The starting design is an antibody Fv, a heavy and a light variable domain, with no settled way of sitting on its target. That target is the N-terminal SAM-like domain of a phage integrase from Thomasclavelia cocleata. All structures here are models, and all binding effects are predicted from them rather than measured.

Target sequence: MVFKNILNEVYYEYMEYEGKQVRGYNTIVYYENTMKNYIENSIGRMKIRFIKYKQLQDYFNELEKNKSHTTAVNAKKVIFATL

Starting design: VH: QVQLPESGPRLVKPSETLSLTCSVSGESIDSILYWWTWIRQHPGKGLEWIGNILSGVSPVYSPSLKTRLTISIDTSKNQFYLRLNSATAADTAVYYCARFPSPGLESPENPRRGPVWGQGTTVTVSS VL: DIVMTQSPLSLPVTPGEPASISCRSSQSLLHSNGDTYLDWYLQKPGQSPQLLIYLVSNRASGVPDRFSGSGSGTYFTLKISRVEAEDVGVYYCMQRTEFPWTFGQGTKVEIK

The predicted pose of the binder on its target:
Amino acid sequence: MVFKNILNEVYYEYMEYEGKQVRGYNTIVYYENTMKNYIENSIGRMKIRFIKYKQLQDYFNELEKNKSHTTAVNAKKVIFATL
Amino acid sequence: QVQLPESGPRLVKPSETLSLTCSVSGESIDSILYWWTWIRQHPGKGLEWIGNILSGVSPVYSPSLKTRLTISIDTSKNQFYLRLNSATAADTAVYYCARFPSPGLESPENPRRGPVWGQGTTVTVSS
Amino acid sequence: DIVMTQSPLSLPVTPGEPASISCRSSQSLLHSNGDTYLDWYLQKPGQSPQLLIYLVSNRASGVPDRFSGSGSGTYFTLKISRVEAEDVGVYYCMQRTEFPWTFGQGTKVEIK
């Protein structure tokens, strides 16, 4: 498939085959909201092998500054669940 | 201060590839906070979005140009590129590169994260 | 595709008087994250587009306070409280809520 190894694709495969089976309803909701609102049209389009730790740290810091600590924490949880 | 000068040939023959470079200074192009963007303006007309790149393997293209269009990035040179194959006279335009923030990364408290444009470069497609 | 429609397309003005430009979108520009990605640009003769307003109502750095933006959903307005000679050029609205990003057709502001 054209999208193999892209963060978005790995996330949706994870949620389809594992995440929805092991996560509670509220966690699934905030994962999906966080993806839609912030990740899908940003870091989610990158191939995972090219994402650097510093890029992640900068991204989370800017989300916290511009939105909230909760938004940044949710983004961390979603991304690390996928990685 | 972020600057985005465009460069490349000003004259392109029909059927050949239009190729442009955006040289970014004042900021690392390896930042995932931004879309790196190409936009063009036809003579006497309005602005048209061409495409965005966040990484070298996941660009987003205008549907009207998608089949002829490649946008790529070279982080070691701090540059990103536009290639438009099979050029025609309809591709004659001023081409701009630009930087746009990712969703949720703009606010009045951090205005430095707003859109930034290059000065533009004119490309003519003619025999 | 979201169609952006500006009105008027031509706006002759007298220096010192107010001016108003509207922009309508074919769909709501409200993003699910709560932001509305509607920007305004001024392209002065012979120059690249200059950002005036981002996210509906926020003035870009260095933009005089005589420029203000407002609106929501599908209808947006750029106002100039007192037009100056340096304000001539073509004004564009732009949406970035979804791809493809699209611009209004432009409003040419010129001195009478």

Numbering runs sequentially along each chain, not by an antibody scheme.

## Candidate 1: heavy-chain 32 and 109

After heavy-chain Ile32→Ser/Glu109→Lys, the binder is predicted to bind far tighter. A defined pose emerges, with Ser32 in CDR-H1 resting against target Ile43 and Gln55 and hydrogen-bonding to the Gln55 backbone. Lys109 in CDR-H3 only brushes target Lys65. The serine looks more involved, but the swaps share the credit, and the pair becomes the running best.

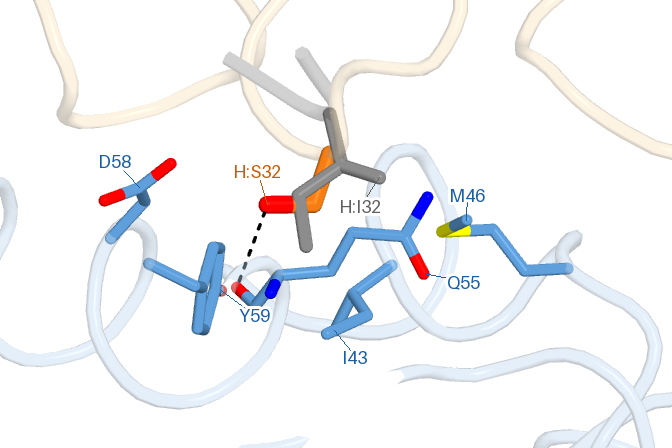
Heavy-chain Ile32→Ser near target Ile43, Gln55 and Tyr59, with the old side chain gray, the new one orange and target residues blue. The close-ups each come from a single predicted structure, whose polar contacts are dashed; only those that persist from model to model count as bonds in the text.

## Candidate 2: heavy-chain 55

After heavy-chain Ser55→Tyr, the model shows a loss in affinity relative to the running best. This CDR-H2 serine grazes target Met46, whereas tyrosine leans on Phe50 and Gln55. Heavy-chain Asp30 trades its salt bridge from target Lys52 to Lys54 and loses a hydrogen bond to Gln55. Such disruption may outweigh the ring's packing and the new CDR-H3 bonds to target Asn66.

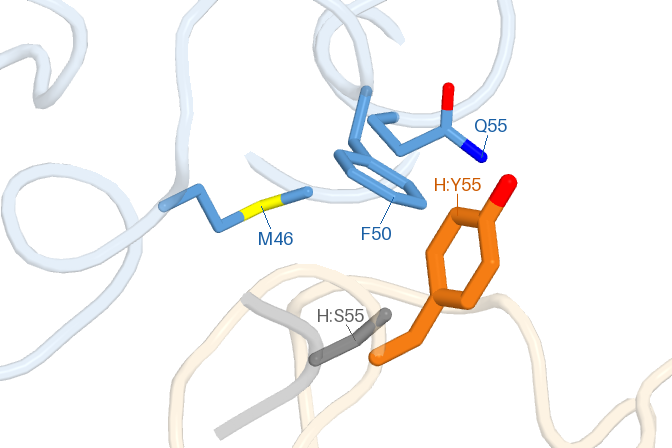
Heavy-chain Ser55→Tyr with target Met46, Phe50 and Gln55.

## Candidate 3: light-chain 31

For light-chain His31→Lys, the predicted binding outlook is positive. Histidine in CDR-L1 lies against target Asn37, while lysine hydrogen-bonds to the Lys36 backbone, plausibly helped by its flexible reach. Light-chain Asn33 also moves its hydrogen bond from the target's Asn37 backbone to Tyr38. The swap stays.

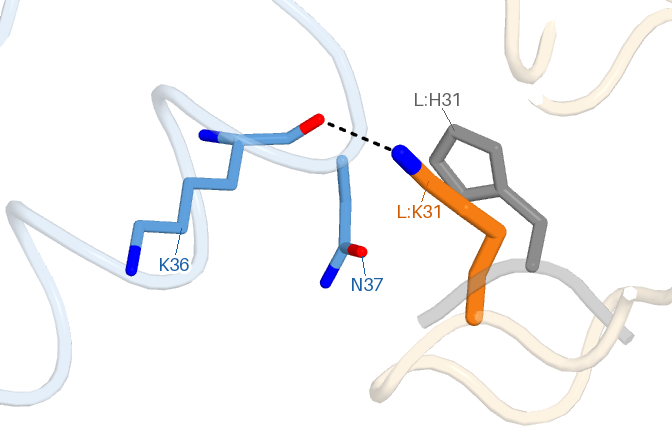
Light-chain His31→Lys with target Lys36 and Asn37.

## Candidate 4: heavy-chain 55

Heavy-chain Ser55→Tyr, compared with the updated running best, produces far looser predicted binding. The ring now covers target Met46 and Phe50, seemingly good hydrophobic partners. But heavy-chain Asp30 again loses its bonds to target Lys52 and Gln55, this time with nothing gained elsewhere, which may explain the steeper cost.

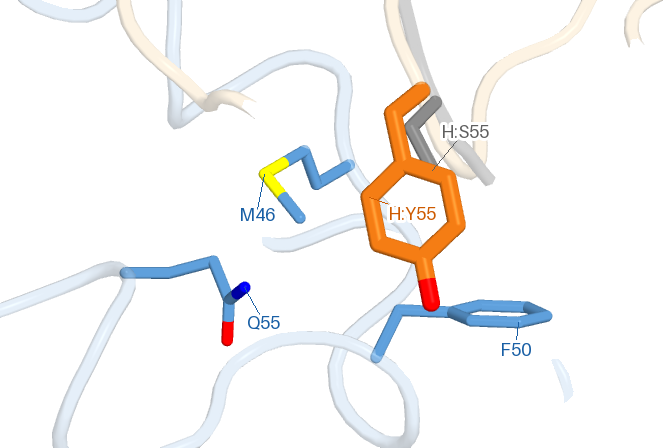
Heavy-chain Ser55→Tyr beside target Met46, Phe50 and Gln55.

## Candidate 5: heavy-chain 32

After heavy-chain Ser32→Gly, the binder is expected to bind much more loosely. Glycine merely skims target Ser42, Ile43 and Met46, and the hydrogen bond to the Gln55 backbone disappears. Serine's small polar side chain probably anchors a loop that glycine leaves too free.

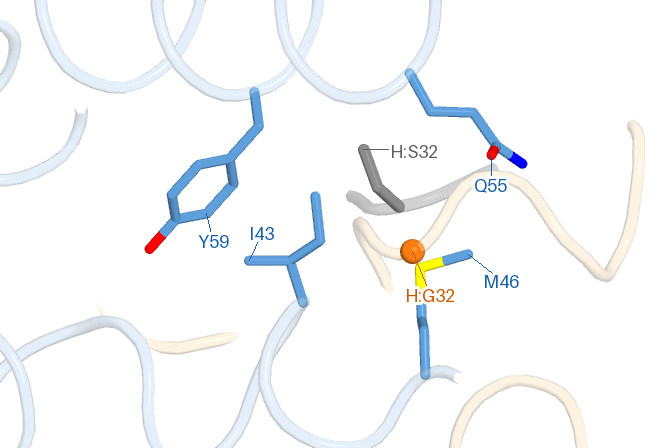
Heavy-chain Ser32→Gly with target Ile43, Met46, Gln55 and Tyr59.

## Candidate 6: heavy-chain 55

After heavy-chain Ser55→Thr, predicted affinity falls below the running best. Like serine, threonine hardly reaches target Met46, and it adds only a glancing contact with Gln55. The contacts don't explain the loss.

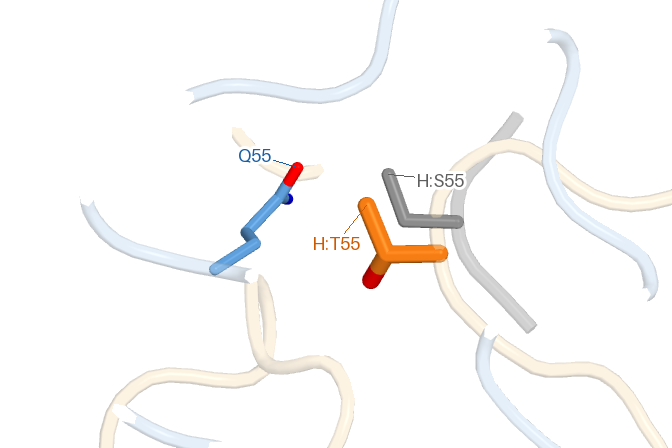
Heavy-chain Ser55→Thr with target Gln55.

## Candidate 7: heavy-chain 107 and light-chain 35

For heavy-chain Ser107→Tyr/light-chain Asp35→Thr, the computed outlook is strongly negative. Ser107 sits against target Asn66 and hydrogen-bonds to it, while tyrosine makes only faint contact. Thr35 reduces a salt bridge with target Lys67 to a hydrogen bond, giving up the charge pairing. Either swap could be responsible.

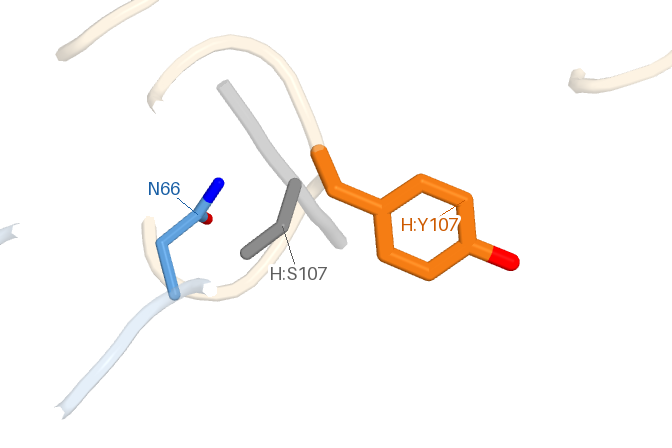
Heavy-chain Ser107→Tyr with target Asn66.

## Candidate 8: heavy-chain 57

Heavy-chain Val57→Ala produces tighter modelled binding than the running best. Both residues nestle against target Arg45 and Met46, and some packing elsewhere is lost, so the contacts offer no clear reason. Perhaps a lone methyl group fits this part of CDR-H2 more easily. Ala57 is carried forward.

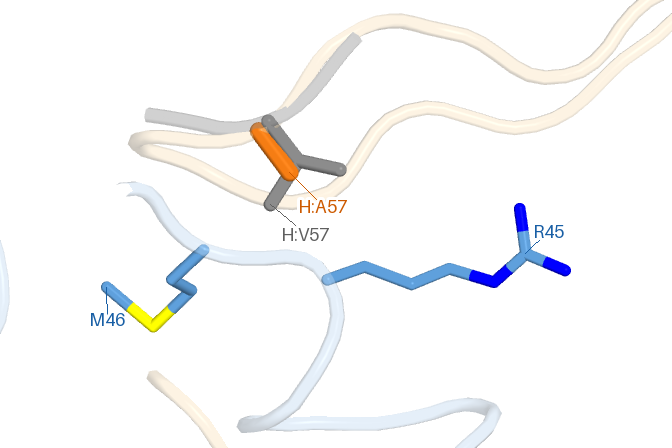
Heavy-chain Val57→Ala with target Arg45 and Met46.

## Candidate 9: heavy-chain 32, 107, 109 and light-chain 31

After heavy-chain Ser32→Ile/Ser107→Asp/Lys109→Asp and light-chain Lys31→Arg, the binder is predicted to bind more loosely. Ile32 touches more of the target but lacks serine's bond to the Gln55 backbone. Asp107 exchanges a hydrogen bond to target Asn66 for a salt bridge with Lys65, at the price of sitting near the like-charged Glu62. Asp109 drifts out of contact, and Arg31 preserves the bond to the target's Lys36 backbone. Lost hydrogen bonds and repulsion are both plausible causes.

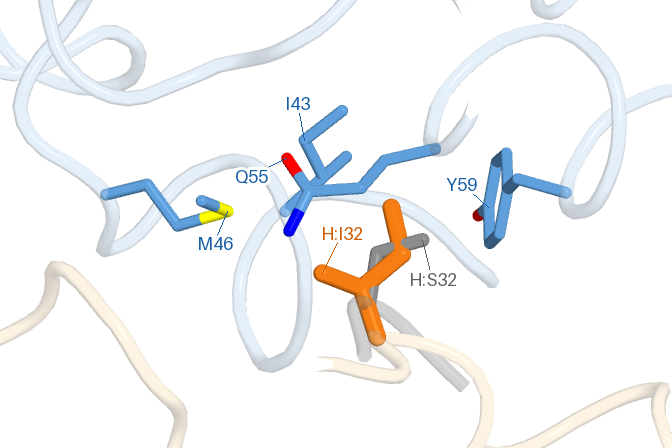
Heavy-chain Ser32→Ile with target Ile43, Met46, Gln55 and Tyr59.

## Candidate 10: heavy-chain 55, 102, 105 and 106

After heavy-chain Ser55→Tyr/Ser102→Ala/Leu105→Val/Glu106→Gln, the model shows a gain in affinity over the running best. Ala102 settles onto target Ser42, which serine only grazed. Val105 keeps leucine's contacts with target Tyr59 and Glu62, gives up Leu63, and bonds through its backbone to Asn66. Gln106 stays peripheral, like the glutamate it replaces.

Tyr55 covers target Met46 and Phe50, and heavy-chain Asp30 again loses its Lys52 salt bridge. Since tyrosine hurt on its own, a better-seated CDR-H3 may be compensating, or the earlier Ala57 may make room. No swap is isolated, and all four stay.

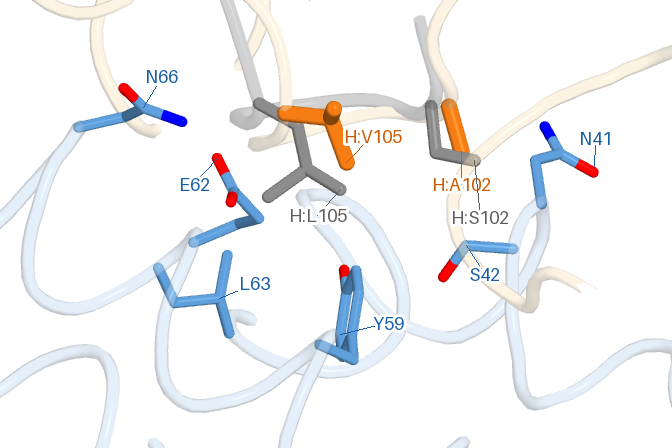
Heavy-chain Leu105→Val and Ser102→Ala with target Ser42, Tyr59, Glu62, Leu63 and Asn66.

## Candidate 11: heavy-chain 113 and light-chain 99

For heavy-chain Arg113→Val/light-chain Phe99→Ile, the predicted outlook is sharply negative. Valine cannot replace arginine's salt bridge with target Glu62. In CDR-L3, Phe99 lies against target Arg45, a natural partner for an aromatic ring, and isoleucine loses that contact. CDR-H3 backbone bonds to target Tyr59 and Asn66 also vanish, so the damage seems to spread beyond the swapped positions.

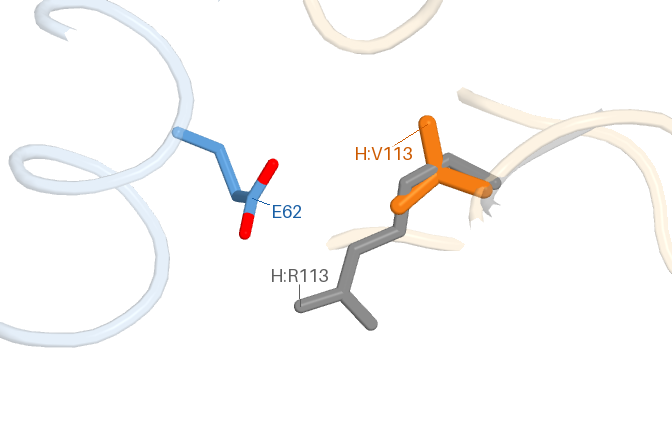
Heavy-chain Arg113→Val with target Glu62.

## Candidate 12: light-chain 32

Light-chain Ser32→Gln produces predicted binding about equivalent to the running best. Glutamine keeps a hydrogen bond to target Asn37, now through its own backbone. Light-chain Asn33 lets go of target Asn37 and Tyr38 at little apparent cost, suggesting a forgiving edge. Serine stays.

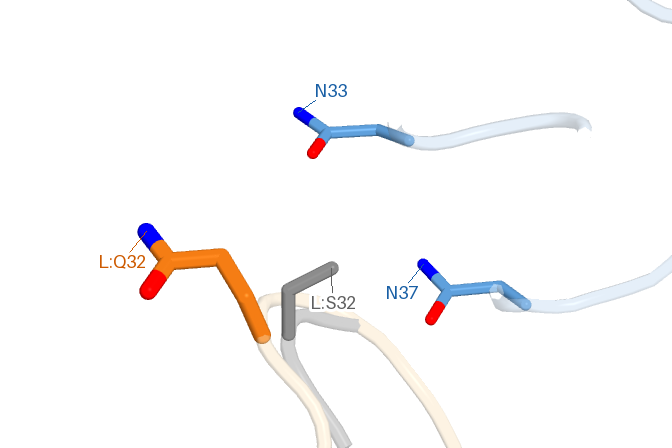
Light-chain Ser32→Gln with target Asn33 and Asn37.

## Candidate 13: heavy-chain 30

After heavy-chain Asp30→Glu, the binder is expected to bind much as before. Aspartate's backbone hydrogen bond to target Gln55 fades to a passing contact with glutamate, so that bond probably contributes little here. The running best is unchanged.

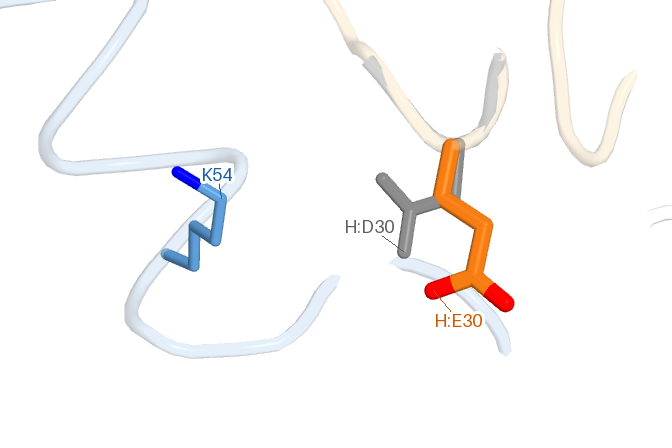
Heavy-chain Asp30→Glu with target Lys54.

## Candidate 14: heavy-chain 102

After heavy-chain Ala102→Val, the model shows rough parity in affinity with the running best. Valine keeps the contact with target Ser42 and adds Tyr59, while heavy-chain Trp35 loses its packing against target Asn41. The two effects may cancel, and alanine remains.

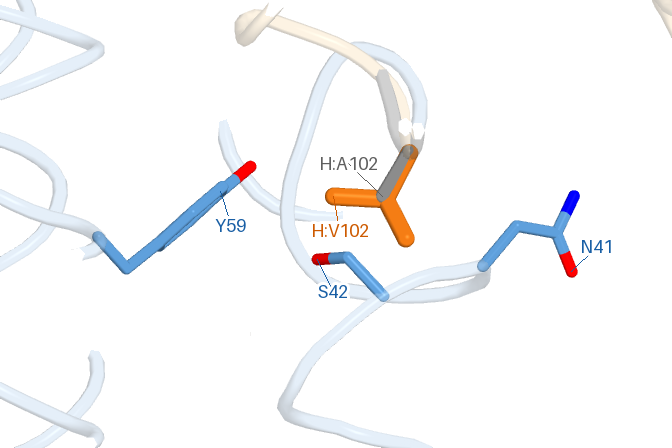
Heavy-chain Ala102→Val with target Asn41, Ser42 and Tyr59.

## Candidate 15: heavy-chain 58 and 103

For heavy-chain Ser58→Gln/Pro103→Gly, the modelled outlook is negative. Position 58 stays on the fringe near target Arg45. Gly103 retains the backbone bond to target Tyr59 but lacks the proline ring that rests on Tyr38 and Asn41. Lost packing and a floppier loop are a likely cause, though the swaps aren't separated.

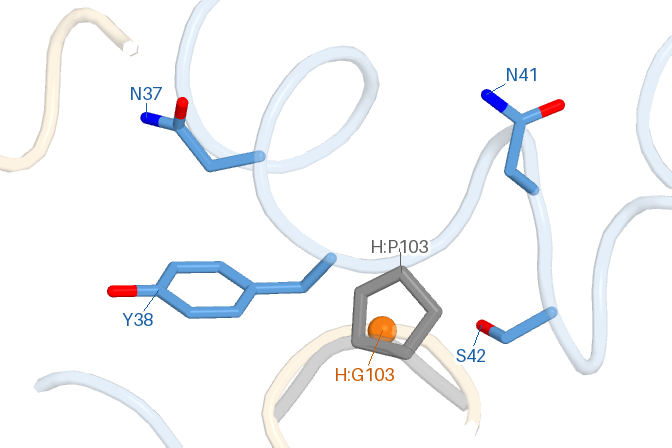
Heavy-chain Pro103→Gly with target Tyr38, Asn41 and Ser42.

## Candidate 16: heavy-chain 32

Heavy-chain Ser32→Tyr produces looser predicted binding than the running best. Tyrosine reaches beyond target Ile43 and Gln55 to Met46, Ile51 and Leu56, hydrogen-bonding to the backbones of Phe50 and Lys52. However, serine's bond to the Gln55 backbone goes, and heavy-chain Asp30, Leu33 and Tyr55 all lose contacts. The ring appears to win its space by dislodging its neighbors.

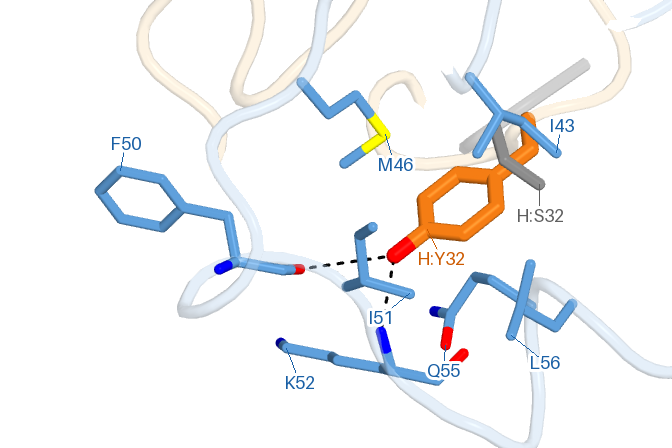
Heavy-chain Ser32→Tyr with target Ile43, Met46, Phe50, Ile51, Lys52, Gln55 and Leu56.

## Candidate 17: heavy-chain 30, 102, 103 and 105

After heavy-chain Asp30→Tyr/Ala102→Ile/Pro103→Ser/Val105→Glu, the binder is predicted to bind far more loosely. Tyr30 loses the backbone bond to target Gln55, while Ile102 still meets Ser42. Ser103 abandons proline's hold on target Tyr38, Asn41 and Tyr59. Glu105 only skims target Asn66, and an acid seems ill suited to valine's place against Tyr59 and Glu62. Blame can't be divided, but much of the CDR-H3 grip is gone.

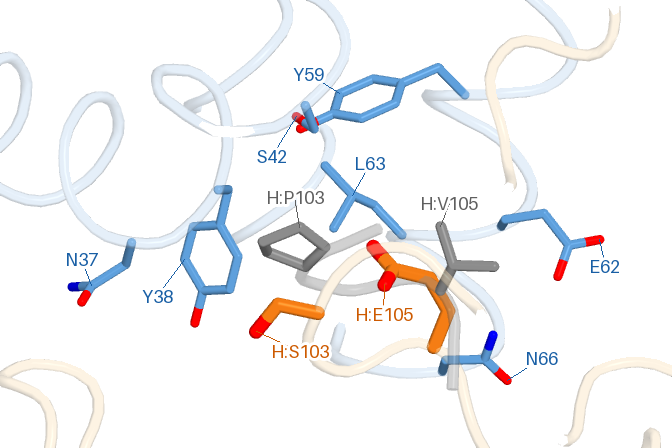
Heavy-chain Val105→Glu and Pro103→Ser with target Tyr38, Tyr59, Glu62 and Asn66.

## The overall best

Candidate 10 is the overall best, with a confidently modelled interface and far tighter predicted binding than the start. It carries heavy-chain Ile32→Ser/Ser55→Tyr/Val57→Ala/Ser102→Ala/Leu105→Val/Glu106→Gln/Glu109→Lys and light-chain His31→Lys.

Final design: VH: QVQLPESGPRLVKPSETLSLTCSVSGESIDSSLYWWTWIRQHPGKGLEWIGNILYGASPVYSPSLKTRLTISIDTSKNQFYLRLNSATAADTAVYYCARFPAPGVQSPKNPRRGPVWGQGTTVTVSS VL: DIVMTQSPLSLPVTPGEPASISCRSSQSLLKSNGDTYLDWYLQKPGQSPQLLIYLVSNRASGVPDRFSGSGSGTYFTLKISRVEAEDVGVYYCMQRTEFPWTFGQGTKVEIK

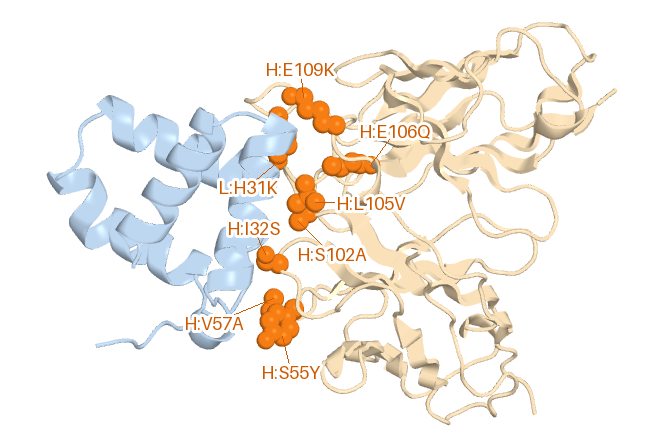
The whole final complex, with the target pale blue, the binder pale orange and side chains that differ from the start as orange spheres.

## What this target wants

The predictions favor a close-fitting CDR-H3 along target Tyr59, Glu62 and Asn66. On the heavy chain, that means proline at 103, a compact hydrophobe at 105, a small hydrogen-bonding residue at 107 and arginine at 113 to pair with Glu62, although this evidence comes from combined swaps. Alanine or valine suits 102, over target Ser42.

Around target Ile43, Arg45, Met46 and Gln55, the predictions favor small side chains: serine at heavy-chain 32 and alanine at 57. Heavy-chain Leu33 and Trp35 also line the interface, but neither is tested. On the light chain, lysine at 31 reaches the target's Lys36 backbone, and Asp35 and Phe99 look worth keeping opposite target Lys67 and Arg45.

The models argue against glycine or bulk at heavy-chain 32, stripping out Pro103, and placing acids near target Glu62. Heavy-chain Tyr55 is favored only in company with other swaps, a reminder that extra contact may help only when the surrounding loops can accommodate it.